The target is a DUF6894 family protein, or possibly one domain of it, from an unclassified Bradyrhizobium. The site spans a pair of strands, the short loop joining them, and an adjacent helix bearing both acidic and hydrophobic side chains.

Target sequence: MPRYVFRIRQGTYSSDVHVDLADHDAAWHEGAKVCSDLIRDVVEDLKDSPEWRLEVSDEADEPLYLFRLTAETFKKE

Starting antibody Fv: VH: QVQLVQSGAEMKKPGSSVKVSCKASGGTFKLDIIDWVRQAPGQGLEWMGGIQVLFGVPKYAEKFQGRLTITADRATNTAYMELSSLRFEDTAIYYCARRMFDVKKQIWGYYWGQGTLVTVSS VL: DIVMTQSPLSLPVTPGEPASISCRSNQSLLDSAGRNRLNWYLQRPGQSPQVLIYFASNRLPGVPDRFSGSGSGTDFTLKISRVEAEDVGVYYCMQDLDMTATFGPGTKVDIK

All structures and outcomes here are in silico predictions, with binding judged from a modelled interface and never measured. Antibody residues are marked HC (heavy chain) or LC (light chain) and numbered sequentially along each chain; unmarked residues belong to the target. Each step is compared with the parent sequence, the best design up to that point.

Step 1 combines HC F101I and W108N, and the modelled interface deteriorates. In the parent, these CDR-H3 aromatics meet the target's loop and the strand after it: HC Phe101 rests against Thr12 and Tyr13, and HC Trp108 against Tyr13. The variant cannot be placed reliably. Lost ring surface is a plausible cause, although the mutations are not separated.

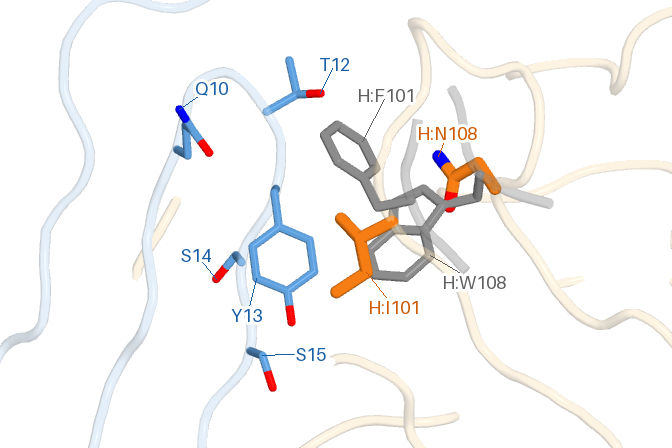
HC F101I and W108N, overlaid on the parent's pose near Thr12 and Tyr13, with old side chains gray, new ones orange and target residues blue. These views use one predicted model apiece and draw its polar contacts as dashes; the text goes by what most predictions agree on, which may be fewer bonds.

Step 2 introduces LC S32R and R37N, which leave the prediction essentially level. In CDR-L1, LC Ser32 hydrogen-bonds to Arg9 and Asp16. Arginine instead forms a salt bridge with Asp61 but lies near the like-charged Arg7, so gains and costs may cancel. LC Arg37 only grazes Ser14, and asparagine makes no lasting contact. The parent is retained.

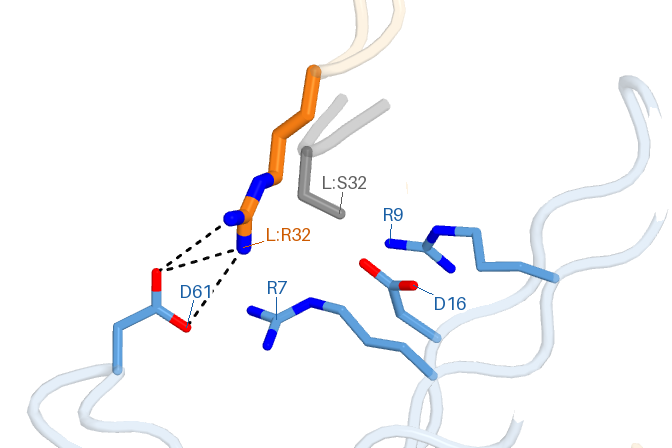
LC S32R with Arg7, Arg9, Asp16 and Asp61.

In step 3, LC F55Y in CDR-L2 makes no appreciable difference to predicted binding. The phenylalanine hardly reaches Thr12, whereas the tyrosine hydrogen-bonds to its backbone. Elsewhere, HC Gln52 gains a bond to Tyr13 and HC Leu31 leaves Leu38. The exchanges bring no net benefit, and the mutation is not kept.

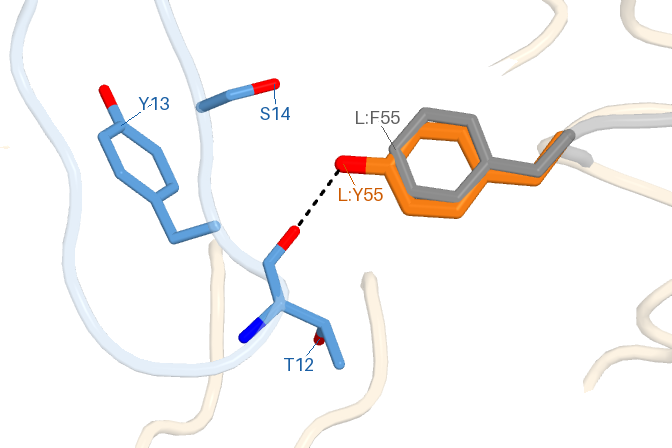
LC F55Y beside Thr12, Tyr13 and Ser14.

Step 4, HC Q52H in CDR-H2, is neutral by the model. Glutamine and histidine are polar and similar in size, and both lie against Val17 on the strand. The parent sequence stands.

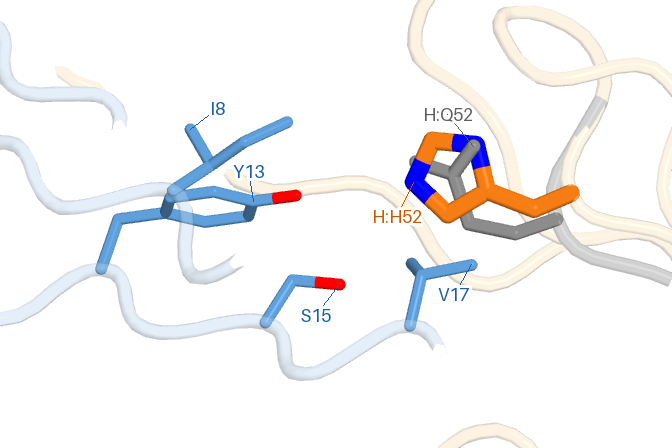
HC Q52H near Ser15 and Val17.

With HC F55Y, F101K and W108T, step 5 falls far behind in the prediction. No dependable pose emerges. In the parent, HC Phe55 of CDR-H2 occupies a hydrophobic patch between strands and helix, formed by Phe6, Ile8, Val17 and Val34. A hydroxyl there may be costly, but both rings against Tyr13 also disappear, so the cause cannot be assigned.

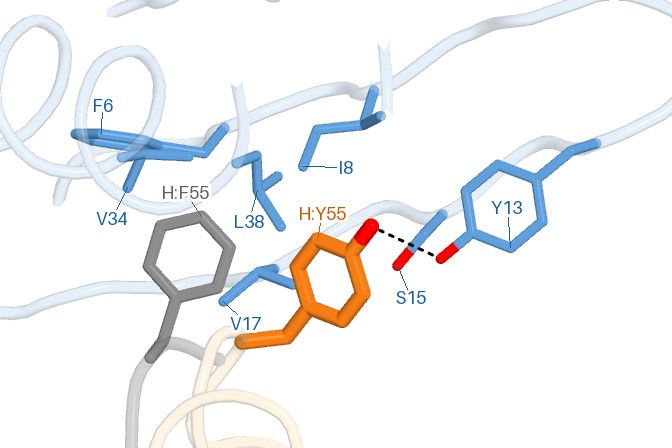
HC F55Y among Phe6, Ile8, Val17 and Val34.

Step 6 pairs HC Q52H with W108Y, and the modelled interface improves. HC His52 still contacts Val17. HC Tyr108 preserves the packing against Tyr13 and adds a hydrogen bond to the Ser14 backbone. Because the histidine alone is neutral, the tyrosine probably supplies the gain, offering both a ring and a hydroxyl to the strand. Both mutations enter the parent sequence.

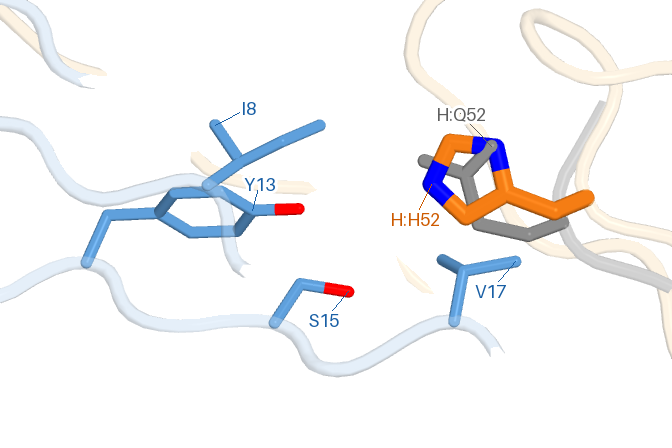
HC Q52H with Ile8, Tyr13, Ser15 and Val17.

HC V103S, in step 7, gives a better predicted binder. The CDR-H3 valine presses against Gln10 and Asp45, whereas serine hydrogen-bonds to Asp45. A hydroxyl plausibly suits this carboxylate better than a nonpolar side chain does. HC His52 also gains a bond to Ser15, while HC Leu54 loses Val34. The serine is carried forward.

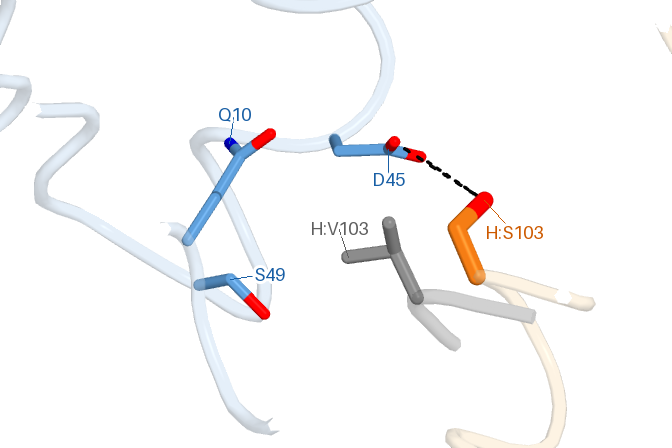
HC V103S near Gln10, Asp45 and Ser49.

Step 8 makes HC H52Y with LC S32G and A33S, and the variant is much less likely to bind, by the model. HC Tyr52 keeps the histidine's contacts with Ser15 and Val17 and adds a bond to Tyr13. LC Gly32 bonds to Asp16 through its backbone, and LC Ser33 takes over the bond to Arg9, which the alanine only skims. HC Val57 loses Val19, but the contacts do not account for so large a decline.

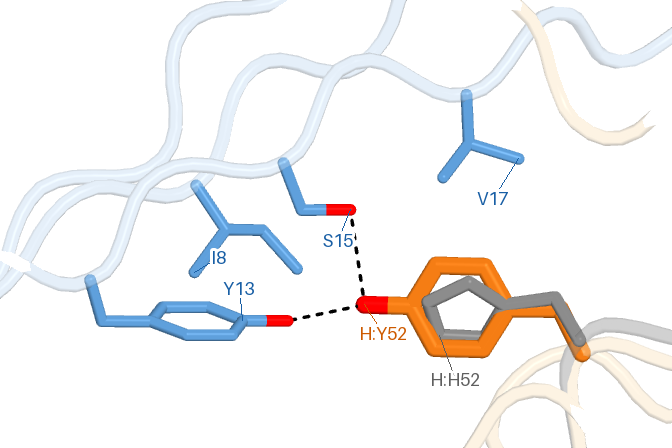
HC H52Y beside Tyr13, Ser15 and Val17.

In step 9, HC Y108P yields a poorer predicted binder. Proline maintains neither the packing against Tyr13 nor the bond to the Ser14 backbone, and it may also constrain CDR-H3. LC Arg37 picks up a bond to that backbone, apparently without compensating. The tyrosine stays.

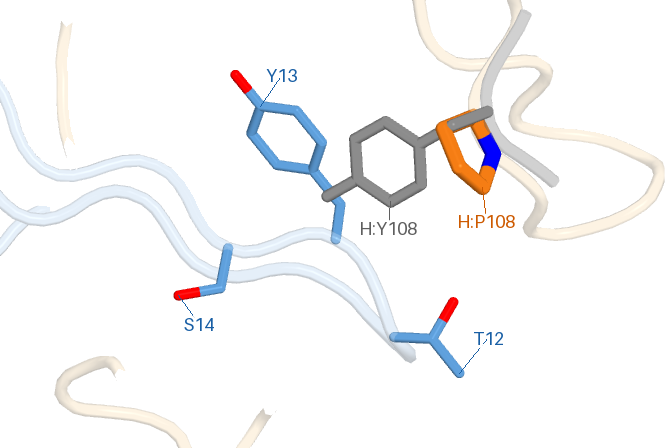
HC Y108P with Thr12, Tyr13 and Ser14.

Step 10 alters CDR-H2 with HC F55V, G56D and P58A, and comes out ahead in the prediction. Valine retains Val17 and Val34 but no longer reaches Phe6 or Ile8. HC positions 56 and 58 have no stable target contact before or after. Along the helix, HC Thr28 now packs against Asp41 and HC Lys30 against Asp37 and Asp41, while HC Leu31 leaves Leu38. A smaller side chain or an altered loop shape may let the heavy chain settle differently. All three mutations are adopted, with none individually credited.

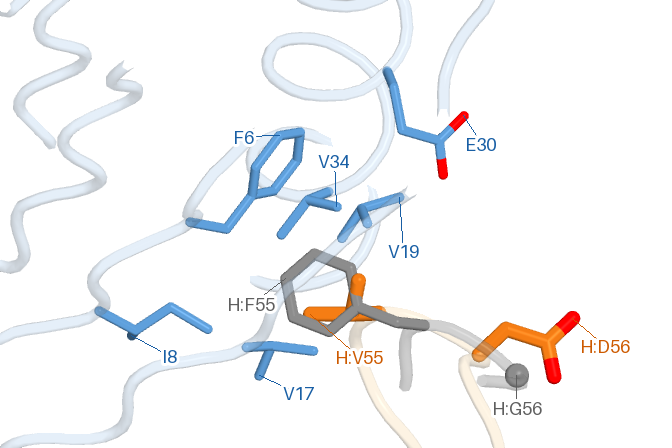
HC F55V and G56D near Phe6, Ile8, Val17 and Val34.

The charge reversal HC R99E, in step 11, leaves predicted binding about where it was. Neither side chain engages the target from this CDR-H3 position, which may explain the tolerance. LC Arg35 and LC Arg37 lose contacts with Thr12 and Ser14, respectively, at no evident cost. The parent is unchanged.

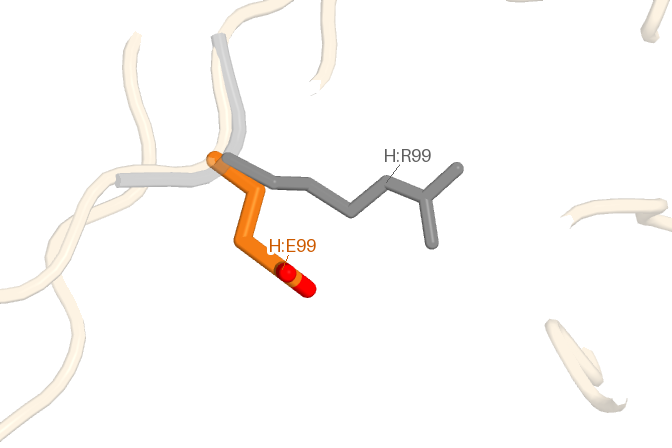
HC R99E, with no target residue near enough to be shown.

Step 12 introduces HC F101E alone, and the modelled interface deteriorates sharply. No reliable pose is obtained. The ring that covers Thr12 and Tyr13 gives way to a carboxylate, which is presumably a poor partner for that uncharged surface. This result isolates the importance of HC Phe101, which is retained.

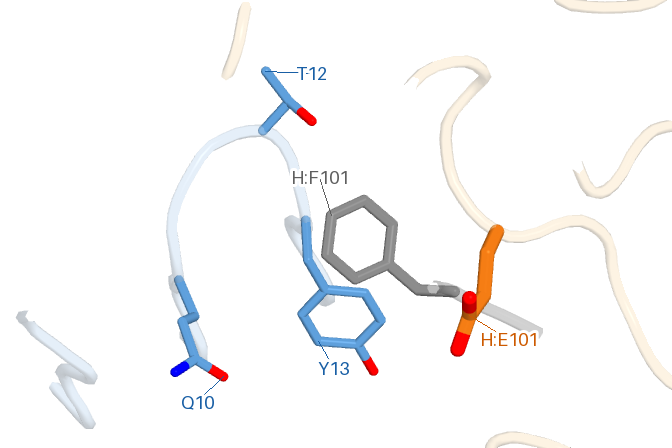
HC F101E facing Gln10, Thr12 and Tyr13.

In step 13, HC V55W with LC S32N produces a far poorer predicted binder. Tryptophan extends beyond Val17 and Val34 to Phe6, Ile8, Glu30 and the target's Leu54. However, HC Lys30 and HC Leu54 lose their packing against Asp37, and HC Leu31 shifts from Trp52 to Leu38. LC Asn32 only brushes Arg7, Arg9 and Asp16, to which the serine hydrogen-bonds. The bulky ring may displace its neighbours from the helix, though the light-chain mutation could contribute.

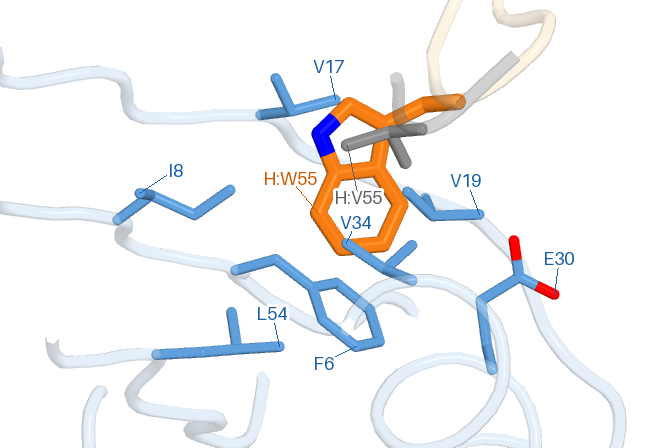
HC V55W among Phe6, Ile8, Val17, Glu30, Val34 and the target's Leu54.

Step 14, LC S32Q with R35I, finishes level with the parent in the prediction and is not adopted. LC Gln32 lies against Arg7 without the serine's hydrogen bonds. LC Ile35 gives up the arginine's packing on Thr12 and scarcely meets Ser14. Elsewhere, HC Lys104 gains a salt bridge with Asp45, and LC Asp31 approaches the like-charged Asp16. The lost CDR-L1 contacts thus appear dispensable or replaceable.

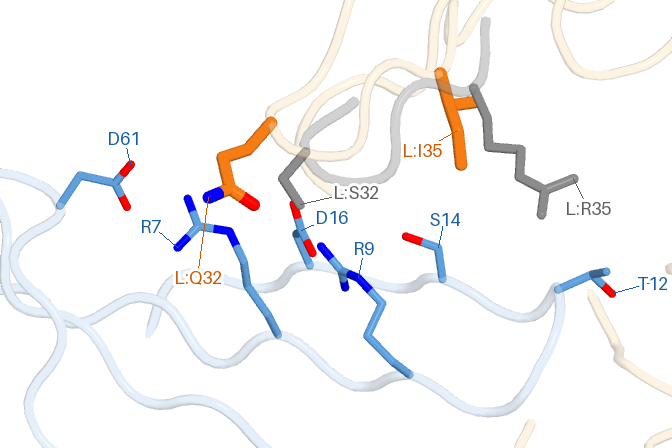
LC S32Q and R35I near Arg7, Arg9, Thr12, Ser14 and Asp16.

With HC F101A and LC D98Q, step 15 is far less likely to bind, by the model. The pose again becomes uncertain. LC Asp98, in CDR-L3, has only marginal contact with Asp16 and His18 in the parent. Removal of the ring from Thr12 and Tyr13 is therefore the likelier cause, consistent with step 12.

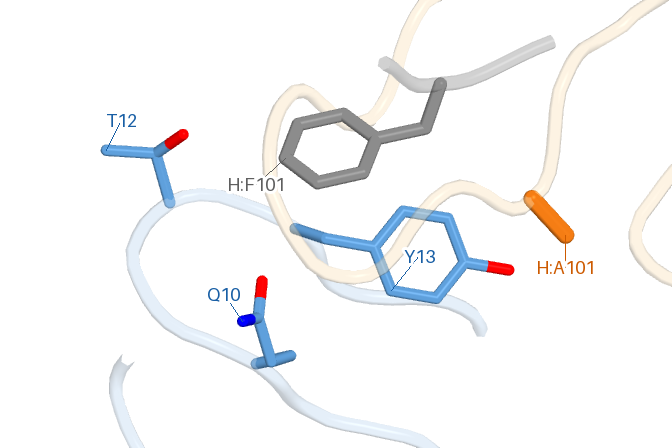
HC F101A, overlaid on the parent's pose beside Gln10, Thr12 and Tyr13.

Step 16 places HC T28K and D32S in CDR-H1, and the modelled interface improves. Lysine keeps the threonine's packing against Asp41 and adds a salt bridge with Asp45, although HC Ser103 loses its bond to that residue. HC position 32 holds no persistent contact in either form. Both mutations make the loop more positive, which should suit the acidic helix, and both join the parent sequence.

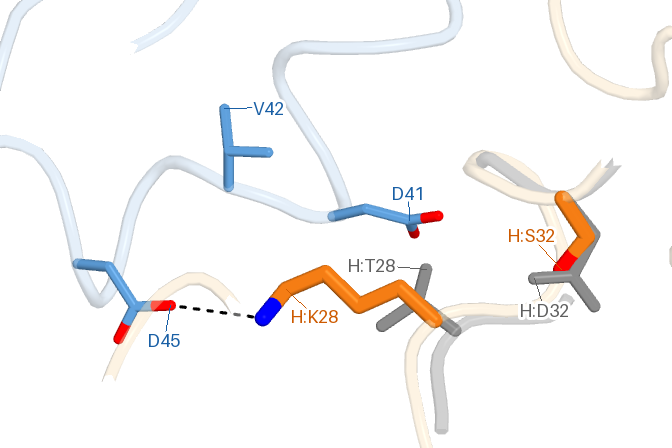
HC T28K and D32S with Asp41, Val42 and Asp45.

In step 17, HC Q106A and Y108F come out far behind in the prediction. HC Gln106, in CDR-H3, hydrogen-bonds to Gln10 and to both side chain and backbone of Thr12; alanine keeps only its own backbone's bond to Thr12. HC Phe108 still meets Tyr13 but lacks the hydroxyl that bonds to Ser14. These polar losses probably explain the decline, despite a restored bond from HC Ser103 to Asp45, but their shares are unresolved.

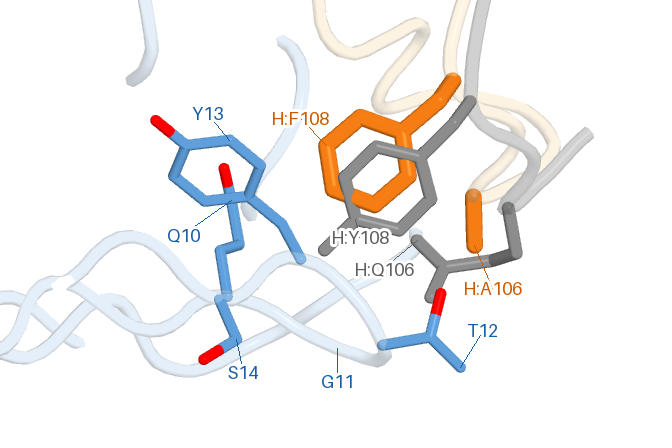
HC Q106A and Y108F along Gln10, Thr12, Tyr13 and Ser14.

Step 18 enlarges two CDR-H2 residues, with HC V55L and V57I, giving a poorer predicted binder. Leucine adds Ile8 to the contacts with Val17 and Val34, while isoleucine keeps Val19 but loses Val17. HC Lys28 loses its packing against Asp41, and HC Leu54 against Asp37. As in step 13, added bulk may loosen the fit along the helix.

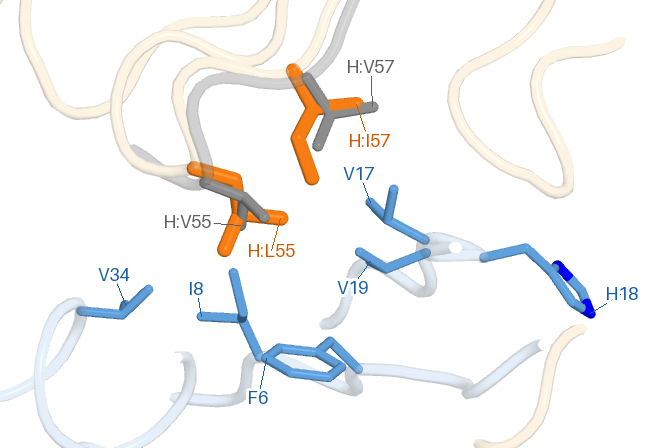
HC V55L and V57I near Ile8, Val17, Val19 and Val34.

The best design overall is that of step 16, a far better predicted binder than the start, with a confidently modelled interface. It carries HC T28K, D32S, Q52H, F55V, G56D, P58A, V103S and W108Y, and its light chain is unchanged.

Final Fv: VH: QVQLVQSGAEMKKPGSSVKVSCKASGGKFKLSIIDWVRQAPGQGLEWMGGIHVLVDVAKYAEKFQGRLTITADRATNTAYMELSSLRFEDTAIYYCARRMFDSKKQIYGYYWGQGTLVTVSS VL: DIVMTQSPLSLPVTPGEPASISCRSNQSLLDSAGRNRLNWYLQRPGQSPQVLIYFASNRLPGVPDRFSGSGSGTDFTLKISRVEAEDVGVYYCMQDLDMTATFGPGTKVDIK

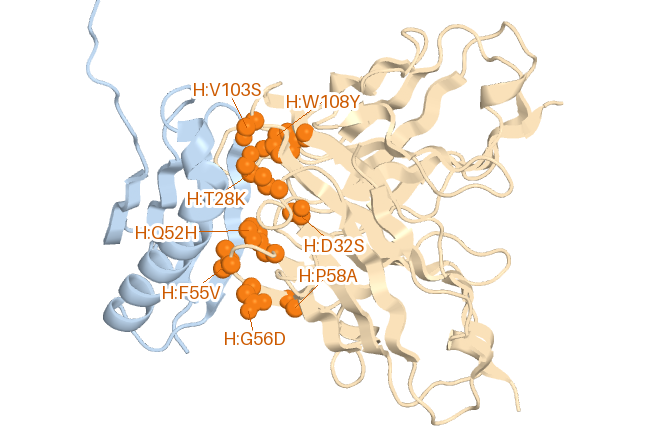
The final complex, with the target pale blue, the binder pale orange and side chains that differ from the start as orange spheres.

At the target's loop and the following strand, the predictions favor a ring at HC 101 against Thr12 and Tyr13, a tyrosine at HC 108 that also bonds to the Ser14 backbone, and probably a glutamine at HC 106 for Gln10 and Thr12. At the hydrophobic patch of Val17, Val19 and Val34, they favor compact valines at HC 55 and 57, with HC Leu54 against the helix and HC His52 beside Ser15. The acidic helix is matched by HC Lys28, HC Lys30 and framework HC Arg74, which pair with Asp45, Asp41 and Asp37, respectively, and serine is preferred to valine at HC 103.

The predictions argue against removing the CDR-H3 rings or stripping that loop's hydrogen-bonding groups and, less certainly, against enlarging the CDR-H2 side chains. Light-chain mutations tried on their own leave predicted binding unchanged, and additional contacts do not by themselves make a better modelled interface.